# Shaping a minibinder against a Chryseobacterium DUF3828 protein

The target is a DUF3828 domain-containing protein from Chryseobacterium.

Target sequence: MKKLFFCLSVFLFLFSCTKKDAGPNVTGADAEISKVLEKFYEAYGKSSETLYSKPIAEDVFTPEIKNEIEEIISASRKDMERIRKSAHPEDKPLILEGSVFTSLYEGYTQYKINSIKIRDLKPEVKIADVTVGFENASVSPKIQWSENVHLVNSPGNTWRIDNITFDKIAQVKDLKTRLNDLRAEFK

Starting binder sequence: MKRYILHVRPRRGSEFPVFDIRGIFSLDGEPQRVRFIFRDSRGRRVRVTFEVRARSPEELREKVEEVMRAKDPDVDLREYELVLVPLDER

Here is the predicted structure of the unmutated complex.
């Protein structure tokens, strides 16, 4: 029995582990991941406006994802200019408008982080799988779905979004596939 | 009542929505606005917005195809895929 109950408060200390063992509570990492996701959804979750009005956030995406977004937006701006100067300036340019980082292009009205699961990928590299629930209550009955956000943490970096697995309503499996398709279309 | 997301996309090329339209559509016979973009027979991207009433996926498909032909009589509908993704059966 040993020091298991020593006592209720101290048992939490012993069961919560020493600094060496992962306690049941990884509050620092969970809080950091939640903060990255809150920043991400605030800027990019409901529409594509911020992708055009501001530089892409430095601390939200992995460099690979950030670079791909920047390529797509650059190509979009070039197409908008080409159309504006063309014989048919009324044509629809290659432009992102809706929620391209979530499963429903019309967007969501609310989201909730339902779980955060962290594991080691290899020494000094961690990954997180975050289940996020969404709803759009602007229609009746409201629409509800969930997605998995994949983040990575490596030496010298904070947690960054590496991918998002979409609900089947998106008709595309994940963010990487969607971005690759957009880059190919916007070439 | 069953609701759907309507996708109108080319059969060849990108699966993602430069040509793919999102509309939440109820098959209850009430009028609903459908919006989509398709590449016409001259390669131009055109936006289509129209109001439709439909009580079945087949009826909705027919009306969407009718609007596509009205926008571009030379459209080859065999080059497009109309996909209805159910929202209420997930």
């Amino acid at each position: 029995m040993k020091k298991l109950f020593f006592c209720l408060s101290v048992f939490l200390f012993l069961f919560s582990c020493t600094k060496k063992d992962a306690g049941p509570n990884v509050t620092g990492a969970d809080a950091e991941i939640s903060k990255v996701l809150e920043k991400f959804y605030e800027a990019y979750g409901k529409s594509s406006e911020t992708l055009y009005s501001k530089p892409i956030a430095e601390d939200v995406f992995t460099p690979e994802i950030k670079n791909e977004i920047e390529e797509i937006i650059s190509a979009s701006r070039k197409d908008m200019e080409r159309i504006r100067k063309s014989a048919h300036p009324e044509d629809k340019p290659l432009i992102l408008e809706g929620s391209v980082f979530t499963s429903l292009y019309e967007g969501y009205t609310q989201y909730k982080i339902n779980s955060i699961k962290i594991r080691d990928l290899k020494p000094e590299v961690k990954i997180a799988d975050v289940t996020v629930g969404f709803e759009n209550a602007s229609v009746s009955p409201k629409i509800q779905w969930s997605e998995n956000v994949h983040l990575v943490n490596s030496p010298g970096n904070t947690w960054r979004i590496d991918n998002i697995t979409f609900d089947k309503i998106a008709q595309v499996k994940d963010l990487k596939t969607r971005l690759n398709d957009l880059r190919a279309e916007f070439k | 009542m069953k609701r759907y997301i309507l996708h109108v996309r080319p059969r060849r090329g990108s699966e993602f929505p430069v040509f793919d339209i999102r509309g939440i559509f109820s098959l209850d016979g009430e009028p609903q606005r459908v919006r989509f973009i398709f590449r016409d027979s001259r390669g131009r991207r055109v936006r289509v917005t129209f109001e439709v009433r439909a009580r079945s996926p087949e009826e909705l498909r027919e009306k969407v195809e009718e609007v596509m032909r009205a926008k571009d009589p030379d459209v080859d509908l065999r080059e497009y895929e109309l996909v209805l993704v159910p929202l209420d059966e997930r």

All structures and binding effects described here are computed, and none has been checked by experiment.

## The contacts around target H88 to L94

Trial 1 makes the replacement R44->K in the starting design, our initial reference, and the result is a predicted loss. On binder strand 4, R44 hydrogen-bonds to target H88 and forms salt bridges with target E90 and D91. Lysine holds only D91, and the neighboring backbone hydrogen bond between binder R45 and target K92 disappears. Positive charge alone seems insufficient here, probably because an amine cannot span the partners that arginine's broad guanidinium group reaches.

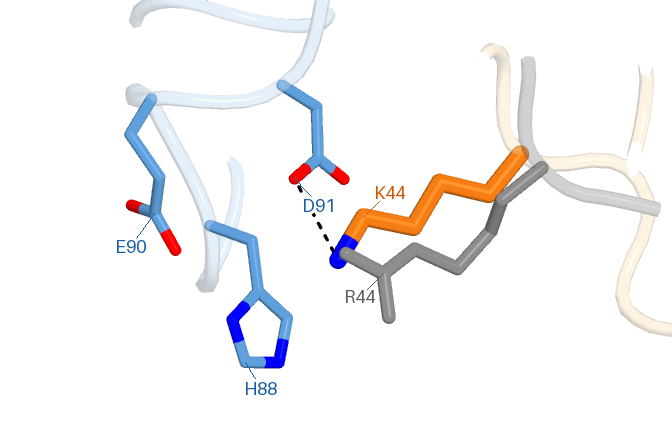
R44->K beside target H88, E90 and D91, with the old side chain in gray, the new one in orange and target residues in blue. Here and below, any dashes link polar atoms that lie close in one sampled model; the text counts only contacts that most of the models share.

Trial 2, R9->I + I24->K + R45->F, is expected to be a weaker binder. In the reference, binder R9 grazes target Q171, I24 rests on target I143, and R45 hydrogen-bonds to the backbone of target K92 while lying against L94. The variant has no reliable pose. A charge beside I143 or an aromatic ring in place of R45 could each be responsible.

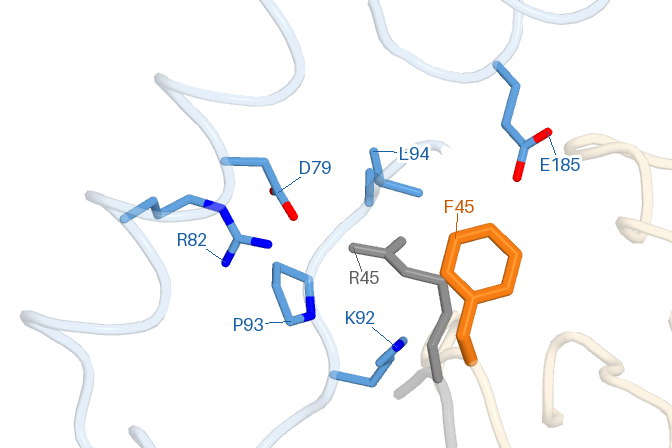
R45->F with target D79, R82, K92, P93, L94 and E185.

Trial 3 combines R3->L + R22->N + R44->H + R45->I and is far less likely to bind, by the model. Besides the strand 4 arginines, it removes binder R3, which hydrogen-bonds to the backbone of target P141, and binder R22, which leans on target Y105. The new contacts are uncertain, but shorter side chains plausibly loosen several patches at once.

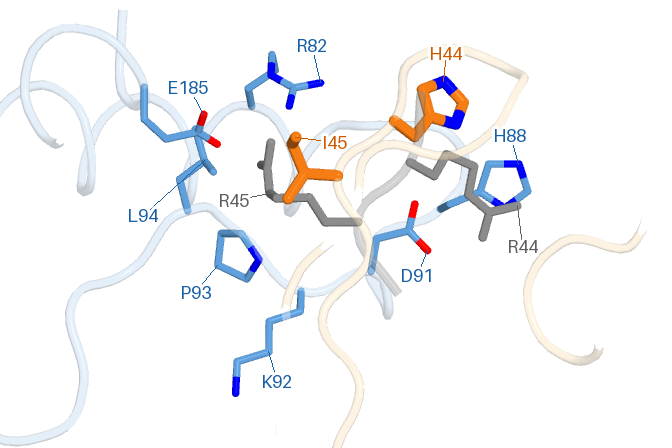
R45->I + R44->H near target H88, D91, K92 and L94.

## The binder's loops and their neighboring strands

Trial 4, F16->R, leaves predicted binding about the same and is not kept. The binder's loop phenylalanine lies against target R178 and L182, whereas arginine finds no lasting partner. Evidently an aromatic contact can look useful while contributing little.

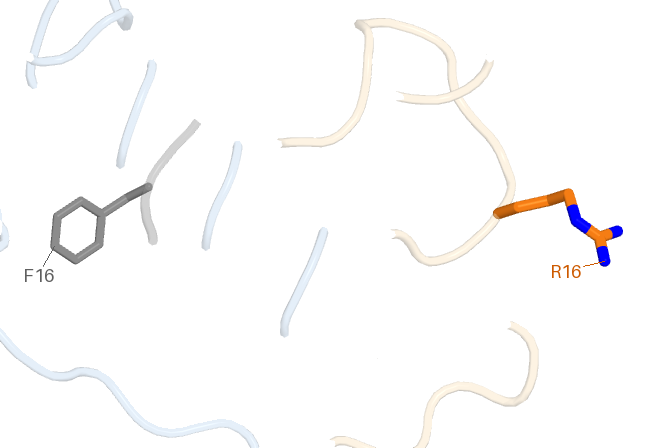
F16->R, with the old binder laid onto the new pose and no target residue close enough to draw.

In trial 5, M1->V + E15->L + V85->A brings a large predicted loss. Binder M1 only brushes target S140 and P141, and E15 has no stable contact, but V85 on strand 5 sits against target I169 and Q171. Trimming that valine is the obvious suspect, although the combined replacements and an unresolved pose leave this unproven.

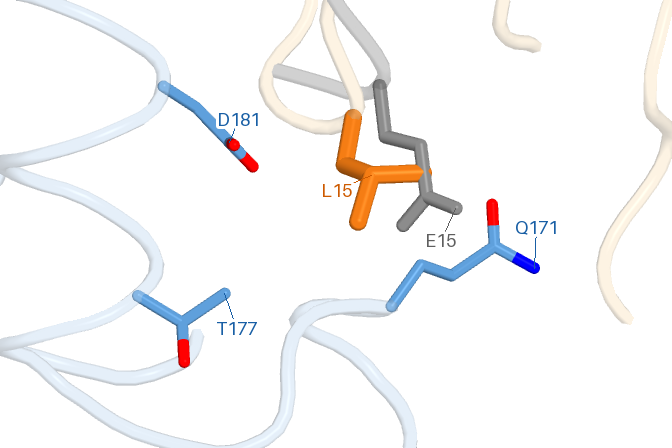
E15->L with target Q171, T177 and D181.

Trial 6, F19->Y + R44->K + R45->K + R90->V, is less likely to bind, by the model. Binder F19 has no regular partner in the reference, while the terminal R90 hydrogen-bonds to the backbone of target Q144. No dependable pose emerges. Lysine at binder position 44 is already unfavorable alone, so we learn little about its companions.

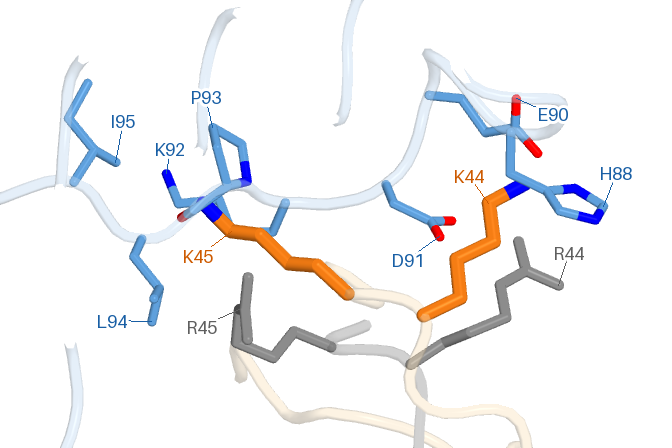
R45->K + R44->K laid onto the earlier design's pose, near target H88, E90, D91, K92 and L94.

Trial 7 introduces M1->S + I5->Y + L87->R and is expected to be a much weaker binder. On binder strand 1, I5 lies just within reach of target L104 and I169, and the loop residue L87 covers target I143. Tyrosine may crowd the first site, and arginine would bring charge to a nonpolar contact, but the variant cannot be placed well enough to tell.

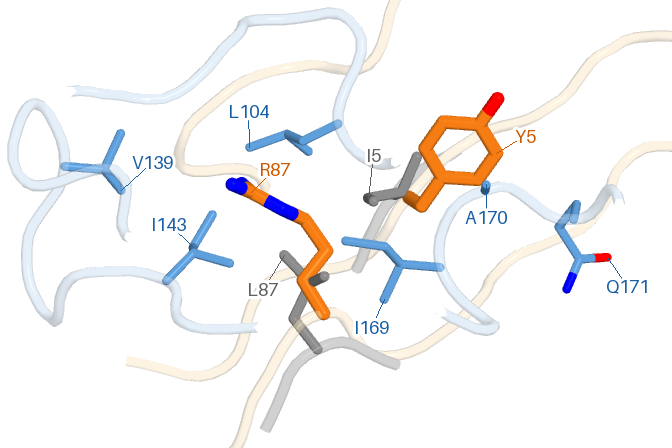
L87->R + I5->Y laid onto the earlier design's pose, near target L104, I143, I169 and Q171.

Trial 8, R3->P + R9->M + R44->E, gives a large predicted loss. With no trustworthy pose, we can only reason from the reference. Proline at binder position 3 cannot donate a hydrogen bond to the backbone of target P141. Glutamate at position 44 would face target E90 and D91, probably turning attraction into repulsion.

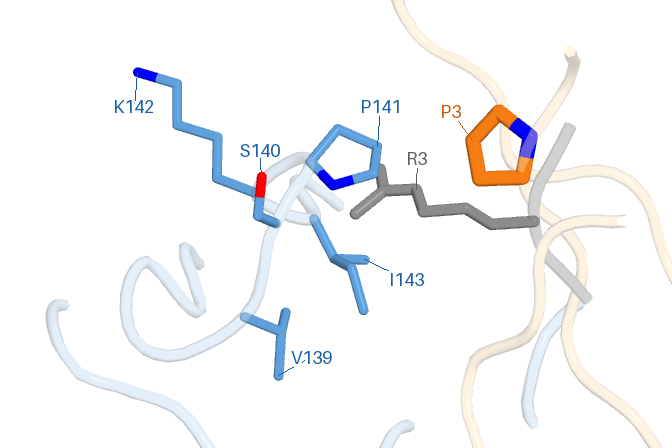
R3->P beside the target stretch from V139 to I143.

With R3->Y + R22->M + G23->N + L87->M, trial 9 is much less likely to bind, by the model. The original binder residues meet target P141, Y105, E106 and I143, respectively, although G23 only skims its partner. Losing the R3 hydrogen bond or glycine's backbone freedom could matter, but the pose is too uncertain to say. The starting design remains the reference.

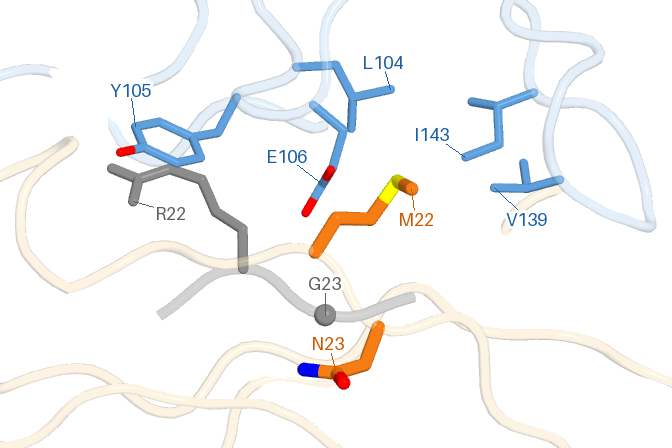
R22->M + G23->N with target L104, Y105, E106, V139 and I143.

## The surface around target E97, and the binder's helix

Trial 10, V18->W + R47->V, yields a predicted gain and becomes the reference. On binder strand 2, V18 scarcely reaches target L182. Tryptophan spreads over target E97, G98, S99, V100, Y105 and R178 and hydrogen-bonds to the E97 backbone, as suits a broad ring carrying an NH donor.

On strand 4, binder V47 gives up arginine's salt bridge with target E97 but rests against target K92, where the arginine had put like charges close together. Binder F19 also gains contact with target L94 and F186, and binder I24 with target E106. Either replacement could supply the benefit.

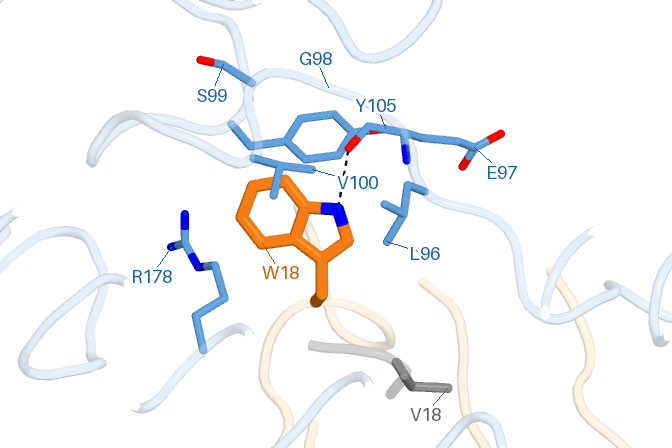
V18->W, with the old binder laid onto the new pose, among target L96 to V100, Y105 and R178.

Trial 11 makes W18->R in this new reference, and the predicted loss is large. Arginine abandons the tryptophan's site for a salt bridge with target D91. The pose shifts, separating binder F19 from target L94 and F186, and binder I37 from target K92. The new ion pair apparently cannot make up for the ring's broad packing.

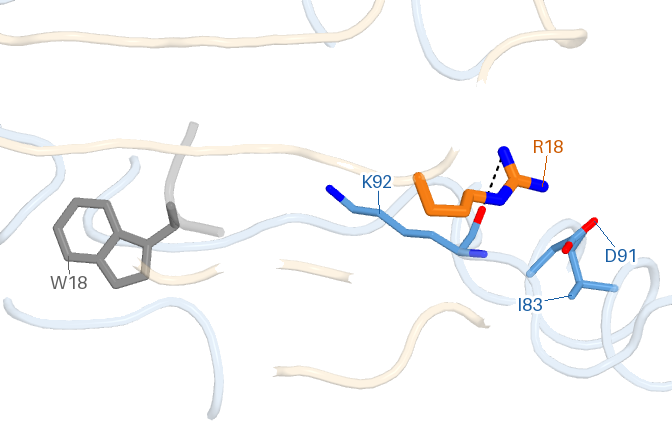
W18->R, with the old binder laid onto the new pose, near target I83, D91 and K92.

Trial 12, E62->R, makes essentially no difference to predicted binding, so the reference stands. Neither side chain on the binder's helix engages the target steadily, which fits the tolerance of a charge reversal. Binder M1 loses contact with target P141 at no evident cost.

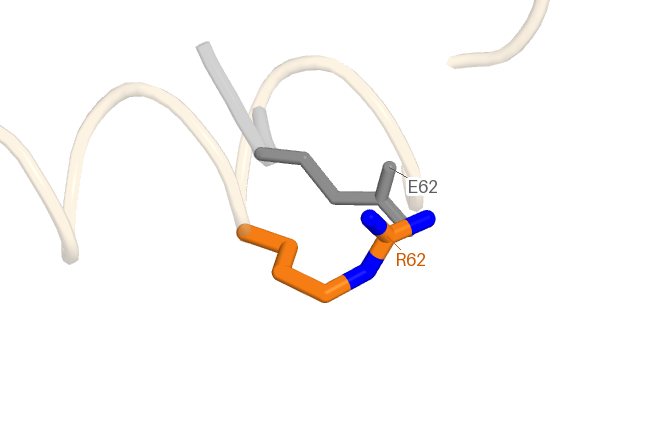
E62->R, with no target residue near enough to be shown.

Trial 13, R3->I + W18->Y + F19->W + R39->N, is expected to be a far weaker binder. It removes the side chains of binder R3, which hydrogen-bonds to the target backbone at P141 and K142, and binder R39, which pairs with target E185. It also shrinks the ring at binder position 18 and enlarges the one against target L94, E185 and F186. The pose is unresolved, and these effects cannot be separated.

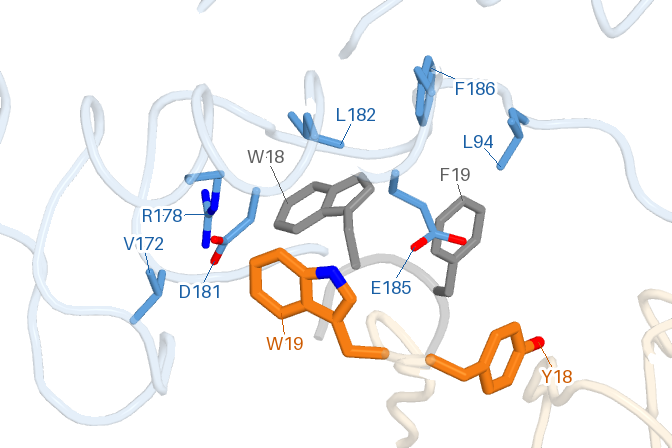
W18->Y + F19->W laid onto the earlier design's pose, near target L94, R178, L182, E185 and F186.

## The patch around target I143, I169 and Q171

Trial 14, H7->N + V46->R + E62->R, is more likely to bind, by the model, and all three replacements carry forward. On binder strand 1, H7 simply rests against target Q171, whereas N7 hydrogen-bonds to it. Binder R46 just reaches target D91, and R62 still has no steady partner. Since E62->R is neutral alone, the other replacements are the likelier causes. The gain comes despite binder W18 losing its packing against target E97, and binder F19 against target L94.

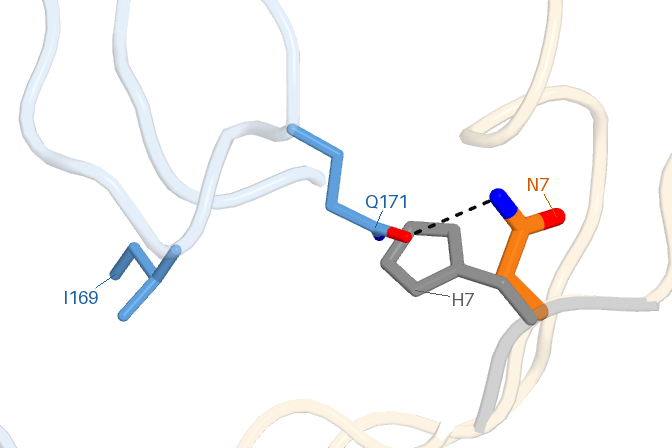
H7->N beside target I169 and Q171.

In trial 15, I5->V + F19->R + P86->D + L87->I produces a predicted gain and becomes the reference. The pose shifts, and binder V5 makes a backbone hydrogen bond to target Q171. Binder I87 keeps leucine's contact with target I143 but not I169, while R19 and D86 have no lasting partners.

Elsewhere, binder R22 settles against target Y105 and binder V85 against target K168. Binder W18 leaves target V100, and the salt bridge from binder R39 to target E185 is lost. The benefit may come from reseating the whole binder, so no single replacement earns the credit.

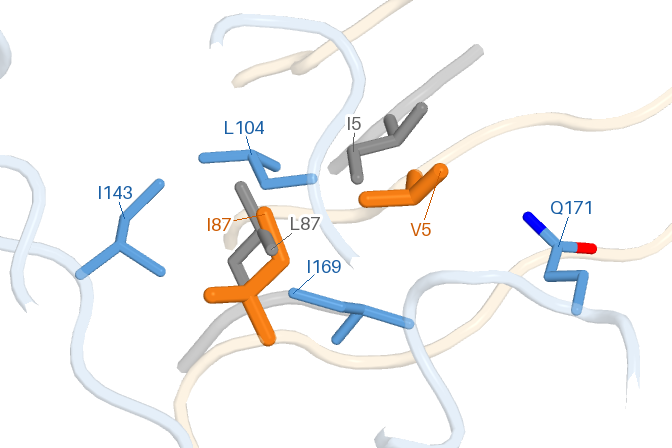
I5->V + L87->I with target L104, I143, I169 and Q171.

Trial 16, I21->S + I24->Y, is set aside with a large predicted loss. In this binder loop, I21 lightly touches target Y105, and I24 fits against target E106 and I143. The variant cannot be positioned reliably. Tyrosine may fit poorly where a compact aliphatic group sits, or serine may unsettle the loop.

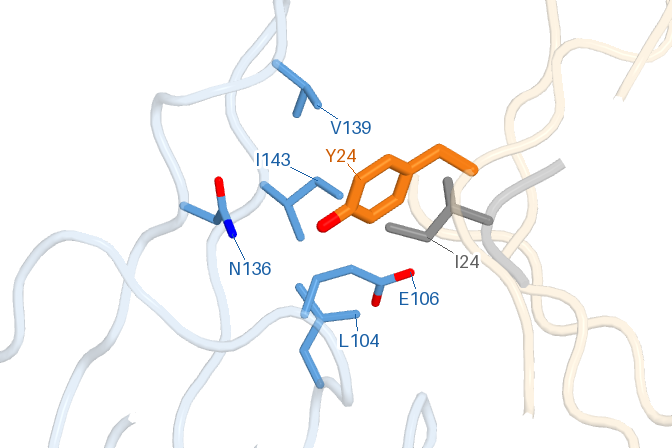
I24->Y with target L104, E106, N136, V139 and I143.

Trial 17, V5->T, is expected to be a stronger binder and is kept. Threonine preserves valine's branched shape while exchanging a methyl for a hydroxyl. Binder T5 retains the backbone hydrogen bond to target Q171, adds hydrogen bonds to Q171 and the backbone of target I169, and nestles against I169. Backbone hydrogen bonds also appear from binder I24 to target E106 and from binder V83 to target Q171. The hydroxyl seems to satisfy nearby polar groups without demanding more room.

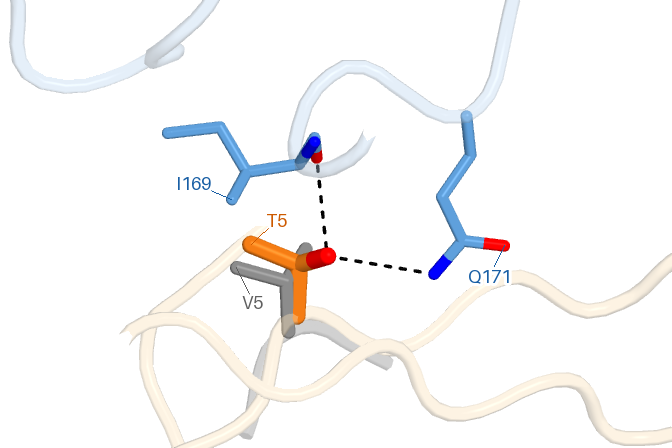
V5->T beside target I169 and Q171.

## The interface as a whole

The best design carries I5->T + H7->N + V18->W + F19->R + V46->R + R47->V + E62->R + P86->D + L87->I. It is expected to be a much stronger binder than the start, and its interface is modeled with confidence.

Final binder sequence: MKRYTLNVRPRRGSEFPWRDIRGIFSLDGEPQRVRFIFRDSRGRRRVVTFEVRARSPEELRRKVEEVMRAKDPDVDLREYELVLVDIDER

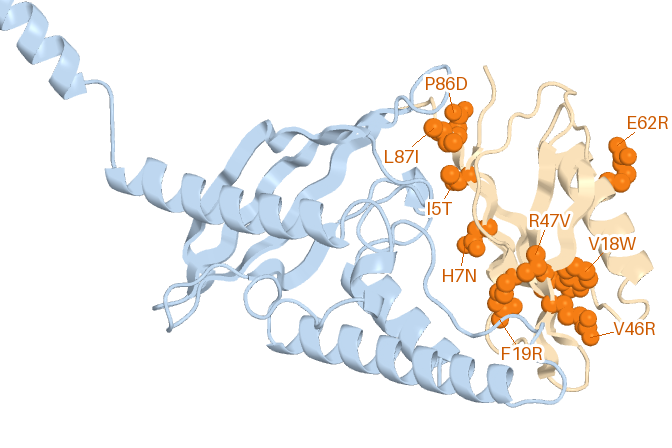
The final complex, with the target in pale blue, the binder in pale orange and side chains that differ from the start as orange spheres.

At the target loop from H88 to L94, the predictions favor arginine at binder position 44, where even lysine falls short. Beside it, binder R45 pairs backbone to backbone with target K92, and the uncharged binder residues I37 and V47 rest against that lysine.

Around target I169 and Q171, they favor a small, branched hydrogen-bonding residue at binder position 5, with threonine preferred over valine in a direct comparison. Binder N7, V83 and V85 complete this patch, though N7 now only packs there. Target I143 is covered by the aliphatic binder residues I24 and I87, while binder R3 holds the target backbone at P141 and K142. Support for these side chains is less direct, coming from contacts and combined replacements.

Binder position 18 strongly favors tryptophan over arginine in the pose where they are compared, but W18 is not among the final interface contacts, so its continuing role is uncertain. Binder positions 16 and 62 appear tolerant. The predictions argue against stripping the binder's arginines at 3, 44 and 45, and more tentatively against trimming V85, putting charge beside target I143, or placing bulky rings at binder positions 5 and 24.